# Shaping a minibinder against a tRNA-specific adenosine deaminase

The target was a tRNA-specific adenosine deaminase from Alphaproteobacteria: MFMVQALEQALQAFRSEEVPVGAVIVNRATRTVLTSAYNQVEKTANPIYHAEIIAINQACNLLGSKYLYGHDIYVTLEPCTMCATALAYARVDRIFFGAYDKKFGALENGVRLFYNTVIYHKPEIYGGIMELQSKKLLQKFFDNLRKKNKQIILS

The starting design was a 90-residue minibinder: EDIDEDEVREELEEEQREEEENRDSDEQVIIVALYRDGDDVYLFFAEFDEDGDFELIRYPLDPDEAIELFELLAEVFGDDDNVKLLEIDR

Predicted starting complex, target first:
Amino acid sequence: MFMVQALEQALQAFRSEEVPVGAVIVNRATRTVLTSAYNQVEKTANPIYHAEIIAINQACNLLGSKYLYGHDIYVTLEPCTMCATALAYARVDRIFFGAYDKKFGALENGVRLFYNTVIYHKPEIYGGIMELQSKKLLQKFFDNLRKKNKQIILS
Amino acid sequence: EDIDEDEVREELEEEQREEEENRDSDEQVIIVALYRDGDDVYLFFAEFDEDGDFELIRYPLDPDEAIELFELLAEVFGDDDNVKLLEIDR
């Protein structure tokens, strides 16, 4: 259910010509979405404005708290090292992610942050939630980008 | 009152098999189906997983939200041979 809302955010990123990653932060007790966000790196010219970072900032601001105990995050792509660290800092309970990221992912790929480091807060991790939908959206984005670059070279 | 998910599963599984049989590609196909049943609207994703098992995923959305999401998916995936978008009236 909540991954669908993250996917909707990813589709908004796609329309904005951003890498199509969406995220939602959910209150576990009430089962309601607290915040939603999508990737805004190009729009803002800010390399750290990933969906997860924006969602954390919004959630902390709404709660008036630096910690997100009792909340889960759903994100359409495996968090990178920066975002995985931010999620640990924010003390989220669980991370649900869609597509795996072999290149920049940090949970089940790459550094595997919560298995291989000393971090006091370690969220539970669940990957592959609506994996194919998230993966196809990302593939579509990068195929379009490659076509665009190919047309530039040939013109 | 509620849509018969077993019947939806049978319908979309058959549609999935027809899409797989009529294609020259090994790429997986996702079906996105918007069902209208009177005043009710339902949105489903259907696919075969990596093990070949059929998966049906239902999203409990308001009719207007389901239609808006379906239209957004059609905008993004309308020309993608690996995503089949269906509107089905009951």

The site joined two largely helical stretches of the target, one bearing Val4, Glu8, Leu11, Phe14 and Arg15, the other Met130, Leu132, Gln133, Lys136, Leu137 and Lys140. The binder laid its second helix mainly along the first stretch and its first two strands against the second. Its Glu75 and Asp79 formed salt bridges with target Arg15 and Lys140, respectively.

All structures and binding effects described here were computed, not measured.

## 1. Candidate F45N

F45N made predicted binding weaker. Phe45, on the binder's second strand, had rested against target Gln133, whereas the asparagine variant could not be placed reliably on the target. A small polar amide probably could not replace the broad packing surface of the ring. The starting design was retained.

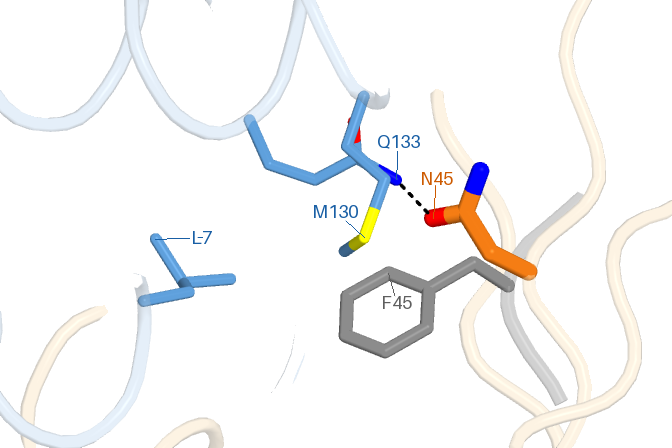
F45N beside target Leu7, Met130 and Gln133, with the old side chain in gray, the new one in orange and target residues in blue. Only one of the repeated predictions is pictured each time, with dashes for its possible hydrogen bonds; some don't hold up in repeat predictions, and the text doesn't count them.

## 2. Candidate Y59A

Bearing the Y59A mutation, the binder was predicted to bind far more strongly. Tyr59, in a binder loop, had touched target Val4 and Met130, and alanine kept only Val4. Other binder residues gained contacts, however: Phe45 and Pro60 with Val4, and Ile57 with Met130. The bulky tyrosine may have been holding its neighbors away from the surface. Y59A was carried forward.

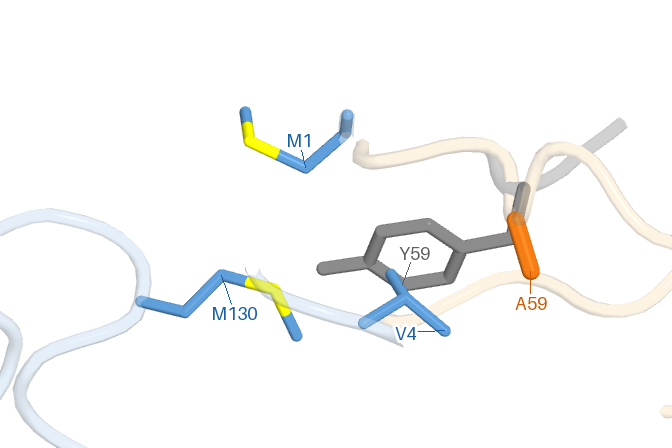
Y59A with target Met1, Val4 and Met130.

## 3. Candidate L73K

L73K left the binder's modelled hold far looser than that of the best design so far. Leu73, on the second helix, had met target Leu11, and with lysine no dependable binding arrangement emerged. The likely cost was stripping water from a charged group to set it against a hydrocarbon side chain. Leucine stayed.

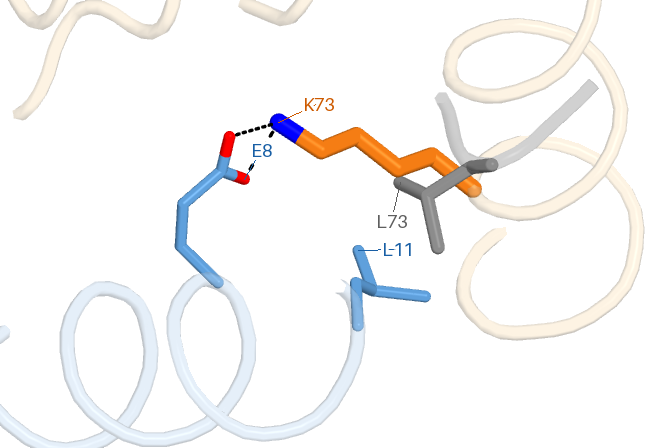
L73K with target Glu8 and Leu11.

## 4. Candidate E47H

With E47H, computed binding came out stronger than for the best design so far. On the second strand, histidine preserved the glutamate's packing against target Leu132 but gave up its hydrogen bond to target Gln133. Elsewhere, binder Phe77 reached target Lys140. Removing a negative charge beside a leucine may have helped, although the contacts did not fully explain the gain. E47H was kept alongside Y59A.

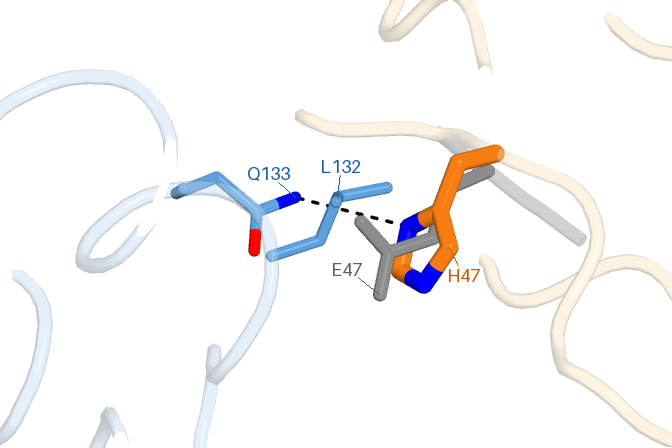
E47H with target Leu132 and Gln133.

## 5. Candidate I30Y/F45Y/L72F

I30Y/F45Y/L72F made predicted binding much weaker. Binder Ile30 had lain against target Leu132, Gln133 and Lys136; binder Phe45 against Val4, Leu7, Met130 and Gln133; and binder Leu72 against Arg15. The variant had no well-defined position on the target and was dropped. All three side chains grew, which suggested crowding, but no single mutation could be blamed.

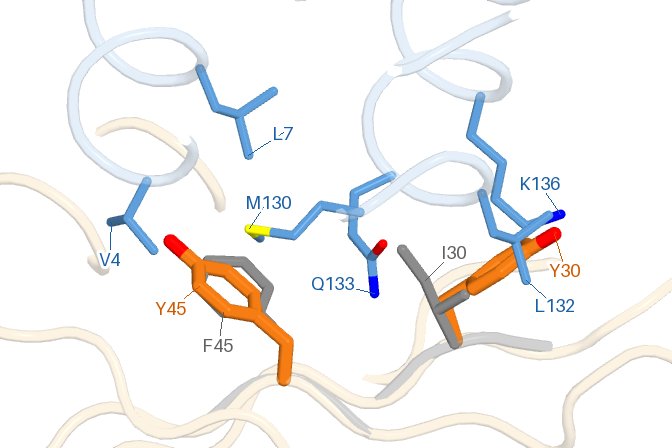
F45Y and I30Y, laid onto the earlier design's pose, with target Val4, Leu7, Met130, Leu132, Gln133 and Lys136.

## 6. Candidate L69Y

Carrying L69Y, the binder was expected to bind far less strongly. Leu69, on the second helix, had packed against target Glu8, whose side chain offers methylene groups as well as a charge. With tyrosine, the structure of the complex became uncertain, perhaps because the long, rigid ring did not fit there. The mutation was discarded.

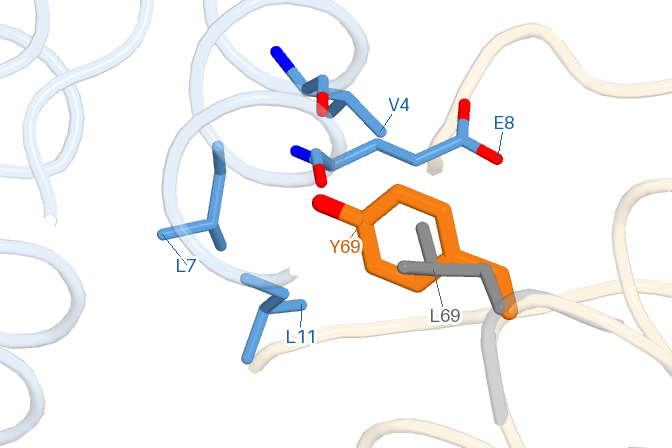
L69Y, laid onto the earlier design's pose, with target Val4, Leu7, Glu8 and Leu11.

## 7. Candidate I57M

I57M left the predicted hold about as it was. On the third strand, methionine kept the isoleucine's contacts with target Met1 and Met130 and also reached target Val4. Binder Leu61 gained a contact with Val4 while binder Phe45 lost one. This exchange of nonpolar side chains seemed merely to redistribute the packing, and it was not adopted.

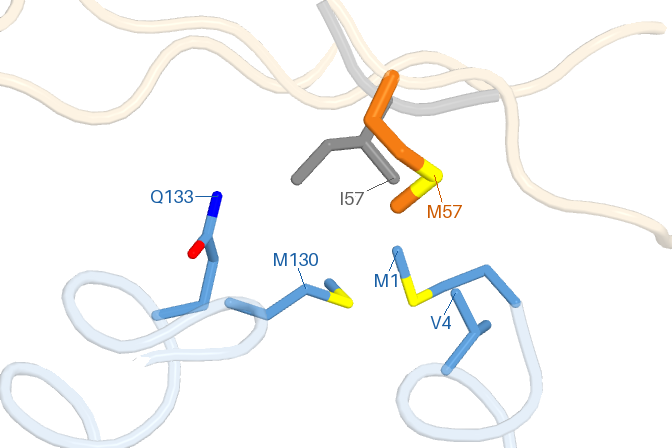
I57M with target Met1, Val4, Met130 and Gln133.

## 8. Candidate L69K

With L69K, modelled binding came out far weaker than for the best design so far. Lysine might in principle have paired with target Glu8, the leucine's packing partner, but no trustworthy complex was obtained. Together with the tyrosine result, this suggested that a compact nonpolar shape mattered more here than polar pairing. Leu69 remained.

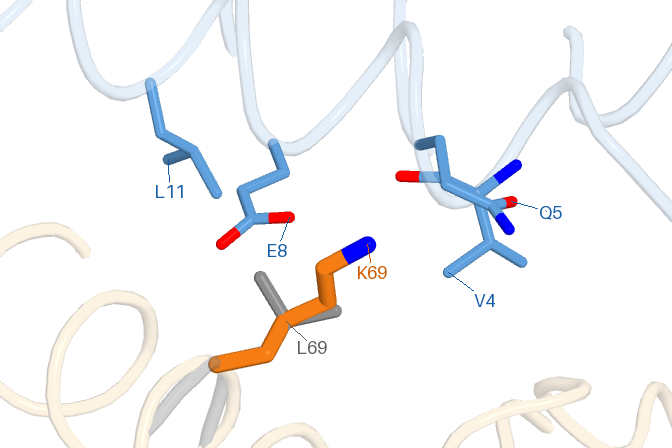
L69K, laid onto the earlier design's pose, with target Val4, Gln5, Glu8 and Leu11.

## 9. Candidate L72W

L72W weakened computed binding. Leu72, on the second helix, had leaned on target Arg15, and tryptophan spread onto target Leu11 and Gln12 as well. However, binder Val76 lost touch with Leu11. The indole may have won its wider footprint by disturbing a better-fitting neighbor, and it was not kept.

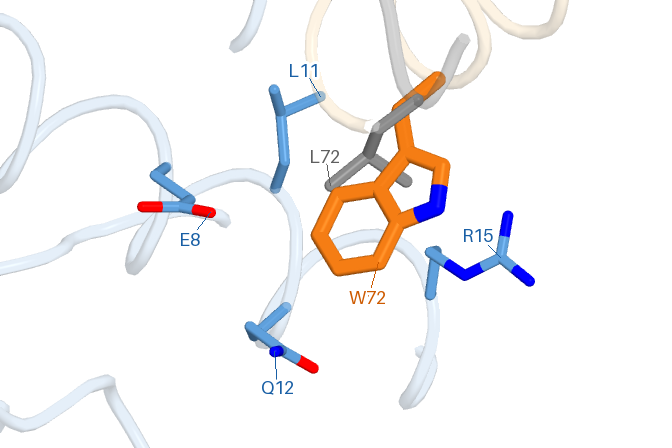
L72W with target Glu8, Leu11, Gln12 and Arg15.

## 10. Candidate A59L

Bearing A59L, the binder was predicted to bind less strongly. Leucine touched target Val4 as alanine had, but binder Phe45 parted from Val4, and binder Ile57 from target Met1 and Met130. As with the original tyrosine, bulk in this loop appeared to prop the surfaces apart. Alanine was retained.

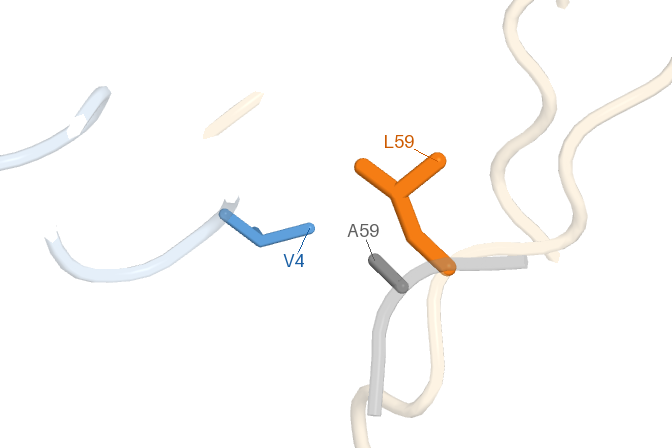
A59L with target Val4.

## 11. Candidate H47I/L61Y/V76Y

H47I/L61Y/V76Y left the modelled hold far looser. Binder His47 had contacted target Leu132, binder Leu61 had only grazed Val4 and Gln5, and binder Val76 had nestled against Leu11 and Phe14. The variant's placement was too uncertain to reveal new contacts. Crowding by tyrosine at position 76 was plausible, but the mutations' effects could not be separated, and all were dropped.

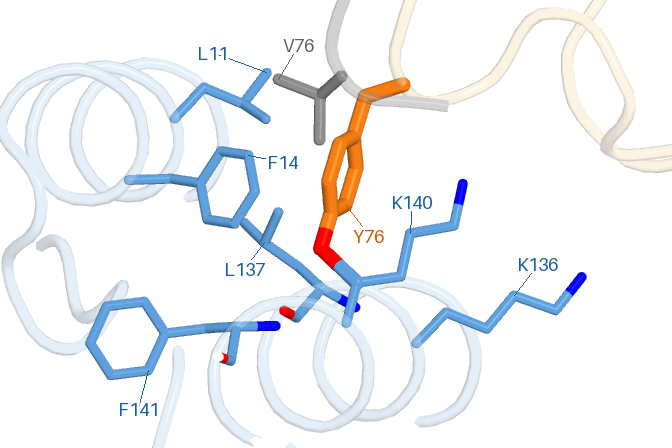
V76Y with target Leu11, Phe14, Lys136, Leu137, Lys140 and Phe141.

## 12. Candidate E75D

With E75D, predicted binding came out about equal to that of the best design so far. Aspartate, one methylene shorter, lost the salt bridge from the second helix to target Arg15 and found no lasting partner. Binder Glu50 also came near the like charge of target Glu131. The bridge apparently contributed little, as is common for ion pairs exposed to water. Glu75 stayed.

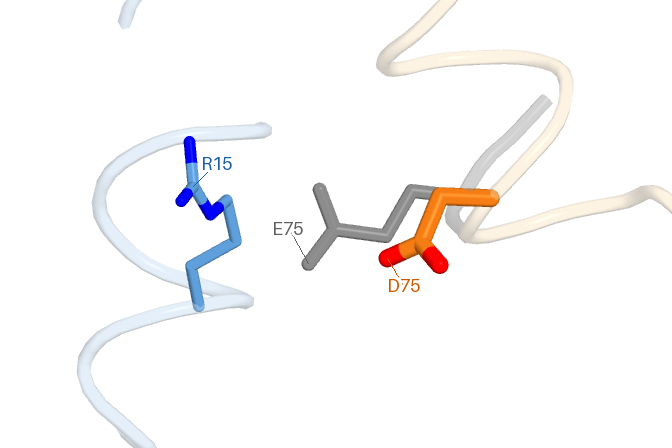
E75D with target Arg15.

## 13. Candidate F45M/L72Y/N82Y

F45M/L72Y/N82Y made computed binding much weaker. Binder Phe45 had spanned target Val4, Leu7, Met130 and Gln133, binder Leu72 had met Arg15, and binder Asn82 had just brushed Lys136. No reliable bound structure resulted, and the set was discarded. Losing the ring at 45 or adding one at 72 could have contributed, as earlier single mutations hinted, but the cause was not isolated.

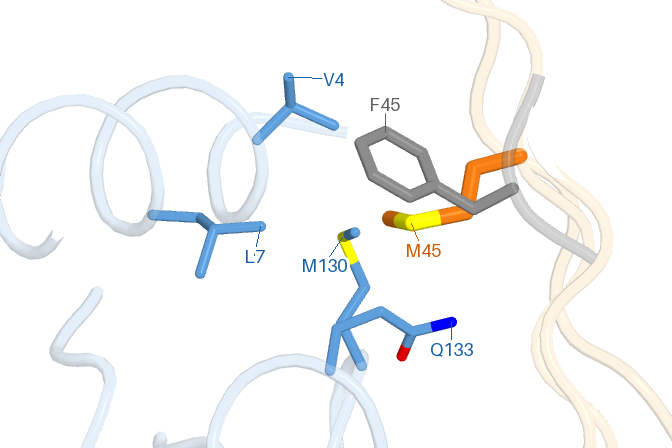
F45M, laid onto the earlier design's pose, with target Val4, Leu7, Met130 and Gln133.

## 14. Candidate Q16V/I30L/D80E

Carrying Q16V/I30L/D80E, the binder was expected to bind more strongly. Position 16, on its first helix, had no steady target contact before or after. On its first strand, Leu30 took over the isoleucine's packing with target Leu132, Gln133 and Lys136. In a binder loop, Glu80 lay against target Lys140 and formed a salt bridge with it, whereas Asp80 had made no lasting contact.

Binder Phe45 and Ile57 lost touch with target Val4 and Met1, respectively. Glutamate's longer reach offered a plausible reason for the net gain, though no mutation was tested alone. All three were carried forward.

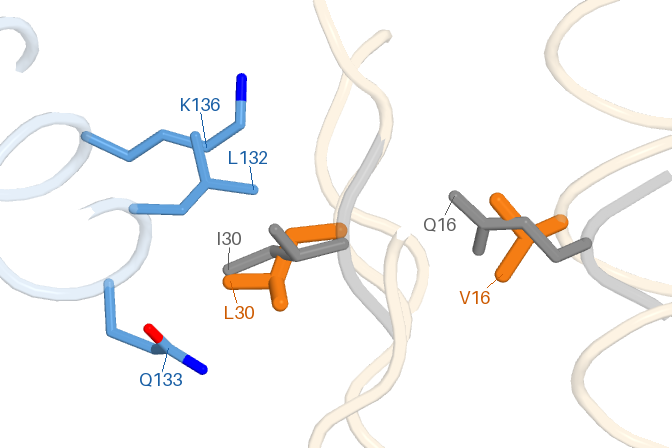
I30L and Q16V, with target Leu132, Gln133 and Lys136.

## 15. Candidate Q28Y/P60I/L61V

Q28Y/P60I/L61V left the predicted hold looser. With these loop mutations, the binder sat differently on the target. Its Gln28 had touched target Leu132 and made a backbone hydrogen bond to Lys136; Tyr28 instead met target Met1 and Met130, with a backbone hydrogen bond to Gln133. Binder Pro60 had covered target Met1 and Val4, but isoleucine only skimmed Glu8, and binder position 61 lost Val4. The new contacts apparently did not repay the losses, and the set was dropped.

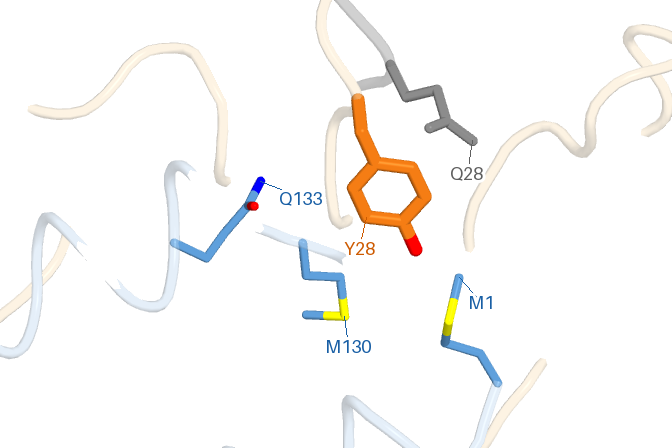
Q28Y, with the old binder laid onto the new pose, beside target Met1, Met130 and Gln133.

## 16. Candidate V76F

With V76F, modelled binding came out far weaker than for the best design so far. On the second helix, phenylalanine kept the valine's contacts with target Leu11 and Phe14 and added Arg15, which binder Leu72 ceased to touch. That exchange hardly explained so large a loss; the ring may have strained a close fit. Valine was retained.

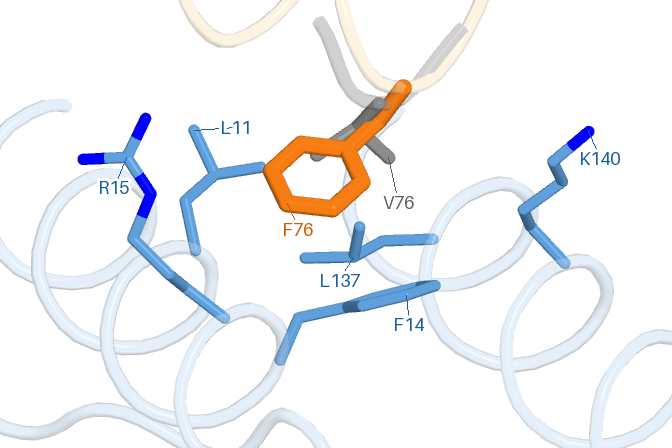
V76F with target Leu11, Phe14, Arg15, Leu137 and Lys140.

## 17. Candidate P60F

P60F made predicted binding much weaker. Binder Pro60 had sat against target Met1 and Val4, and the variant could not be positioned with confidence. Proline restricts the backbone, so its replacement may have loosened the loop as well as adding bulk. Proline stayed.

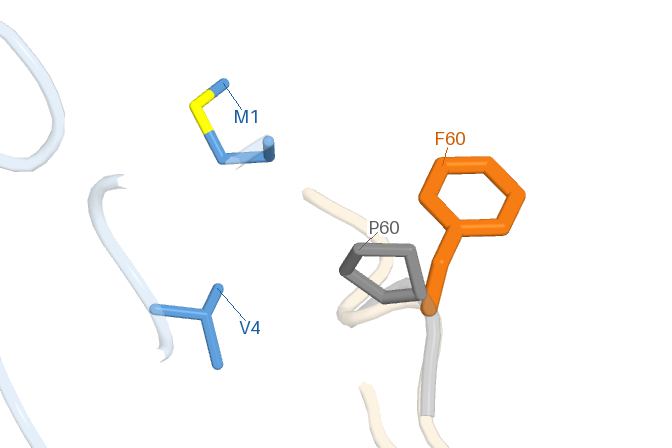
P60F, laid onto the earlier design's pose, with target Met1 and Val4.

## 18. Candidate V76D

Bearing V76D, the binder was predicted to bind far less strongly. Valine's packing against target Leu11 and Phe14 gave way to an ill-defined complex. Aspartate is similar in size, so the probable penalty was a charge on a nonpolar patch, perhaps compounded by its low helix propensity. The mutation was discarded.

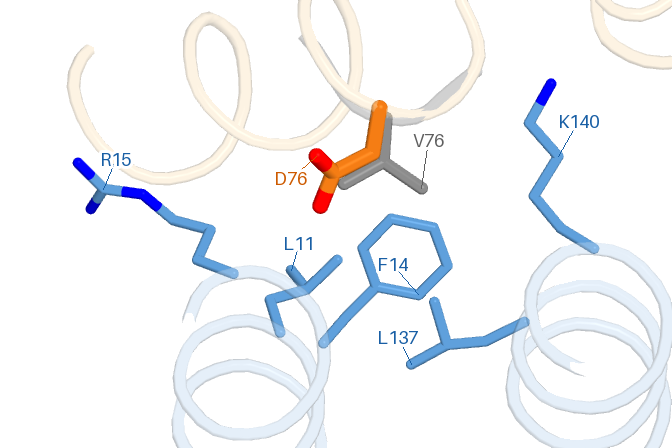
V76D, laid onto the earlier design's pose, with target Leu11, Phe14, Arg15, Leu137 and Lys140.

## What the target wants from a binder

The best design overall was candidate 14, which carried Q16V/I30L/E47H/Y59A/D80E: EDIDEDEVREELEEEVREEEENRDSDEQVLIVALYRDGDDVYLFFAHFDEDGDFELIRAPLDPDEAIELFELLAEVFGDEDNVKLLEIDR

It was predicted to bind far more strongly than the starting design, and its interface was modelled with confidence.

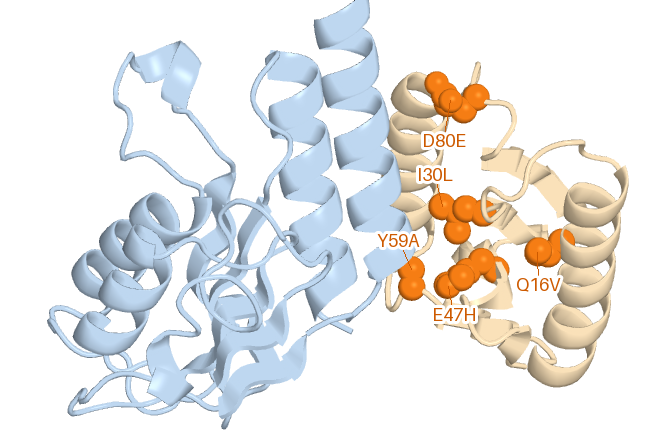
The final complex, with the target in pale blue, the binder in pale orange and side chains that differ from the start as orange spheres.

The predictions favored compact nonpolar side chains along the binder's second helix: Leu69 against target Glu8, Leu72 against Leu11 and Arg15, Leu73 against Leu11, and Val76 against Leu11 and Phe14. Charges at 69, 73 or 76 and aromatic rings at 69, 72 or 76 were disfavored, even when a ring touched more of the target.

On the strands, the favored design set Phe45 against target Leu7, Met130 and Gln133, Leu30 and His47 against target Leu132, and Ile57 against target Met130. Methionine served about equally at 57, but asparagine was a poorer choice at 45. Near target Met1 and Val4, the predictions preferred a small residue at binder position 59 and proline at 60, with bulk best avoided at both.

Binder Phe77, which was never varied, covered target Lys136 and Leu137. Acidic binder residues met the target's basic ones, Asp79 and Glu80 pairing with Lys140 and Glu75 with Arg15, although that last bridge appeared dispensable. Overall, the predictions favored side chains that fitted their own patch while leaving their neighbors room to reach the target.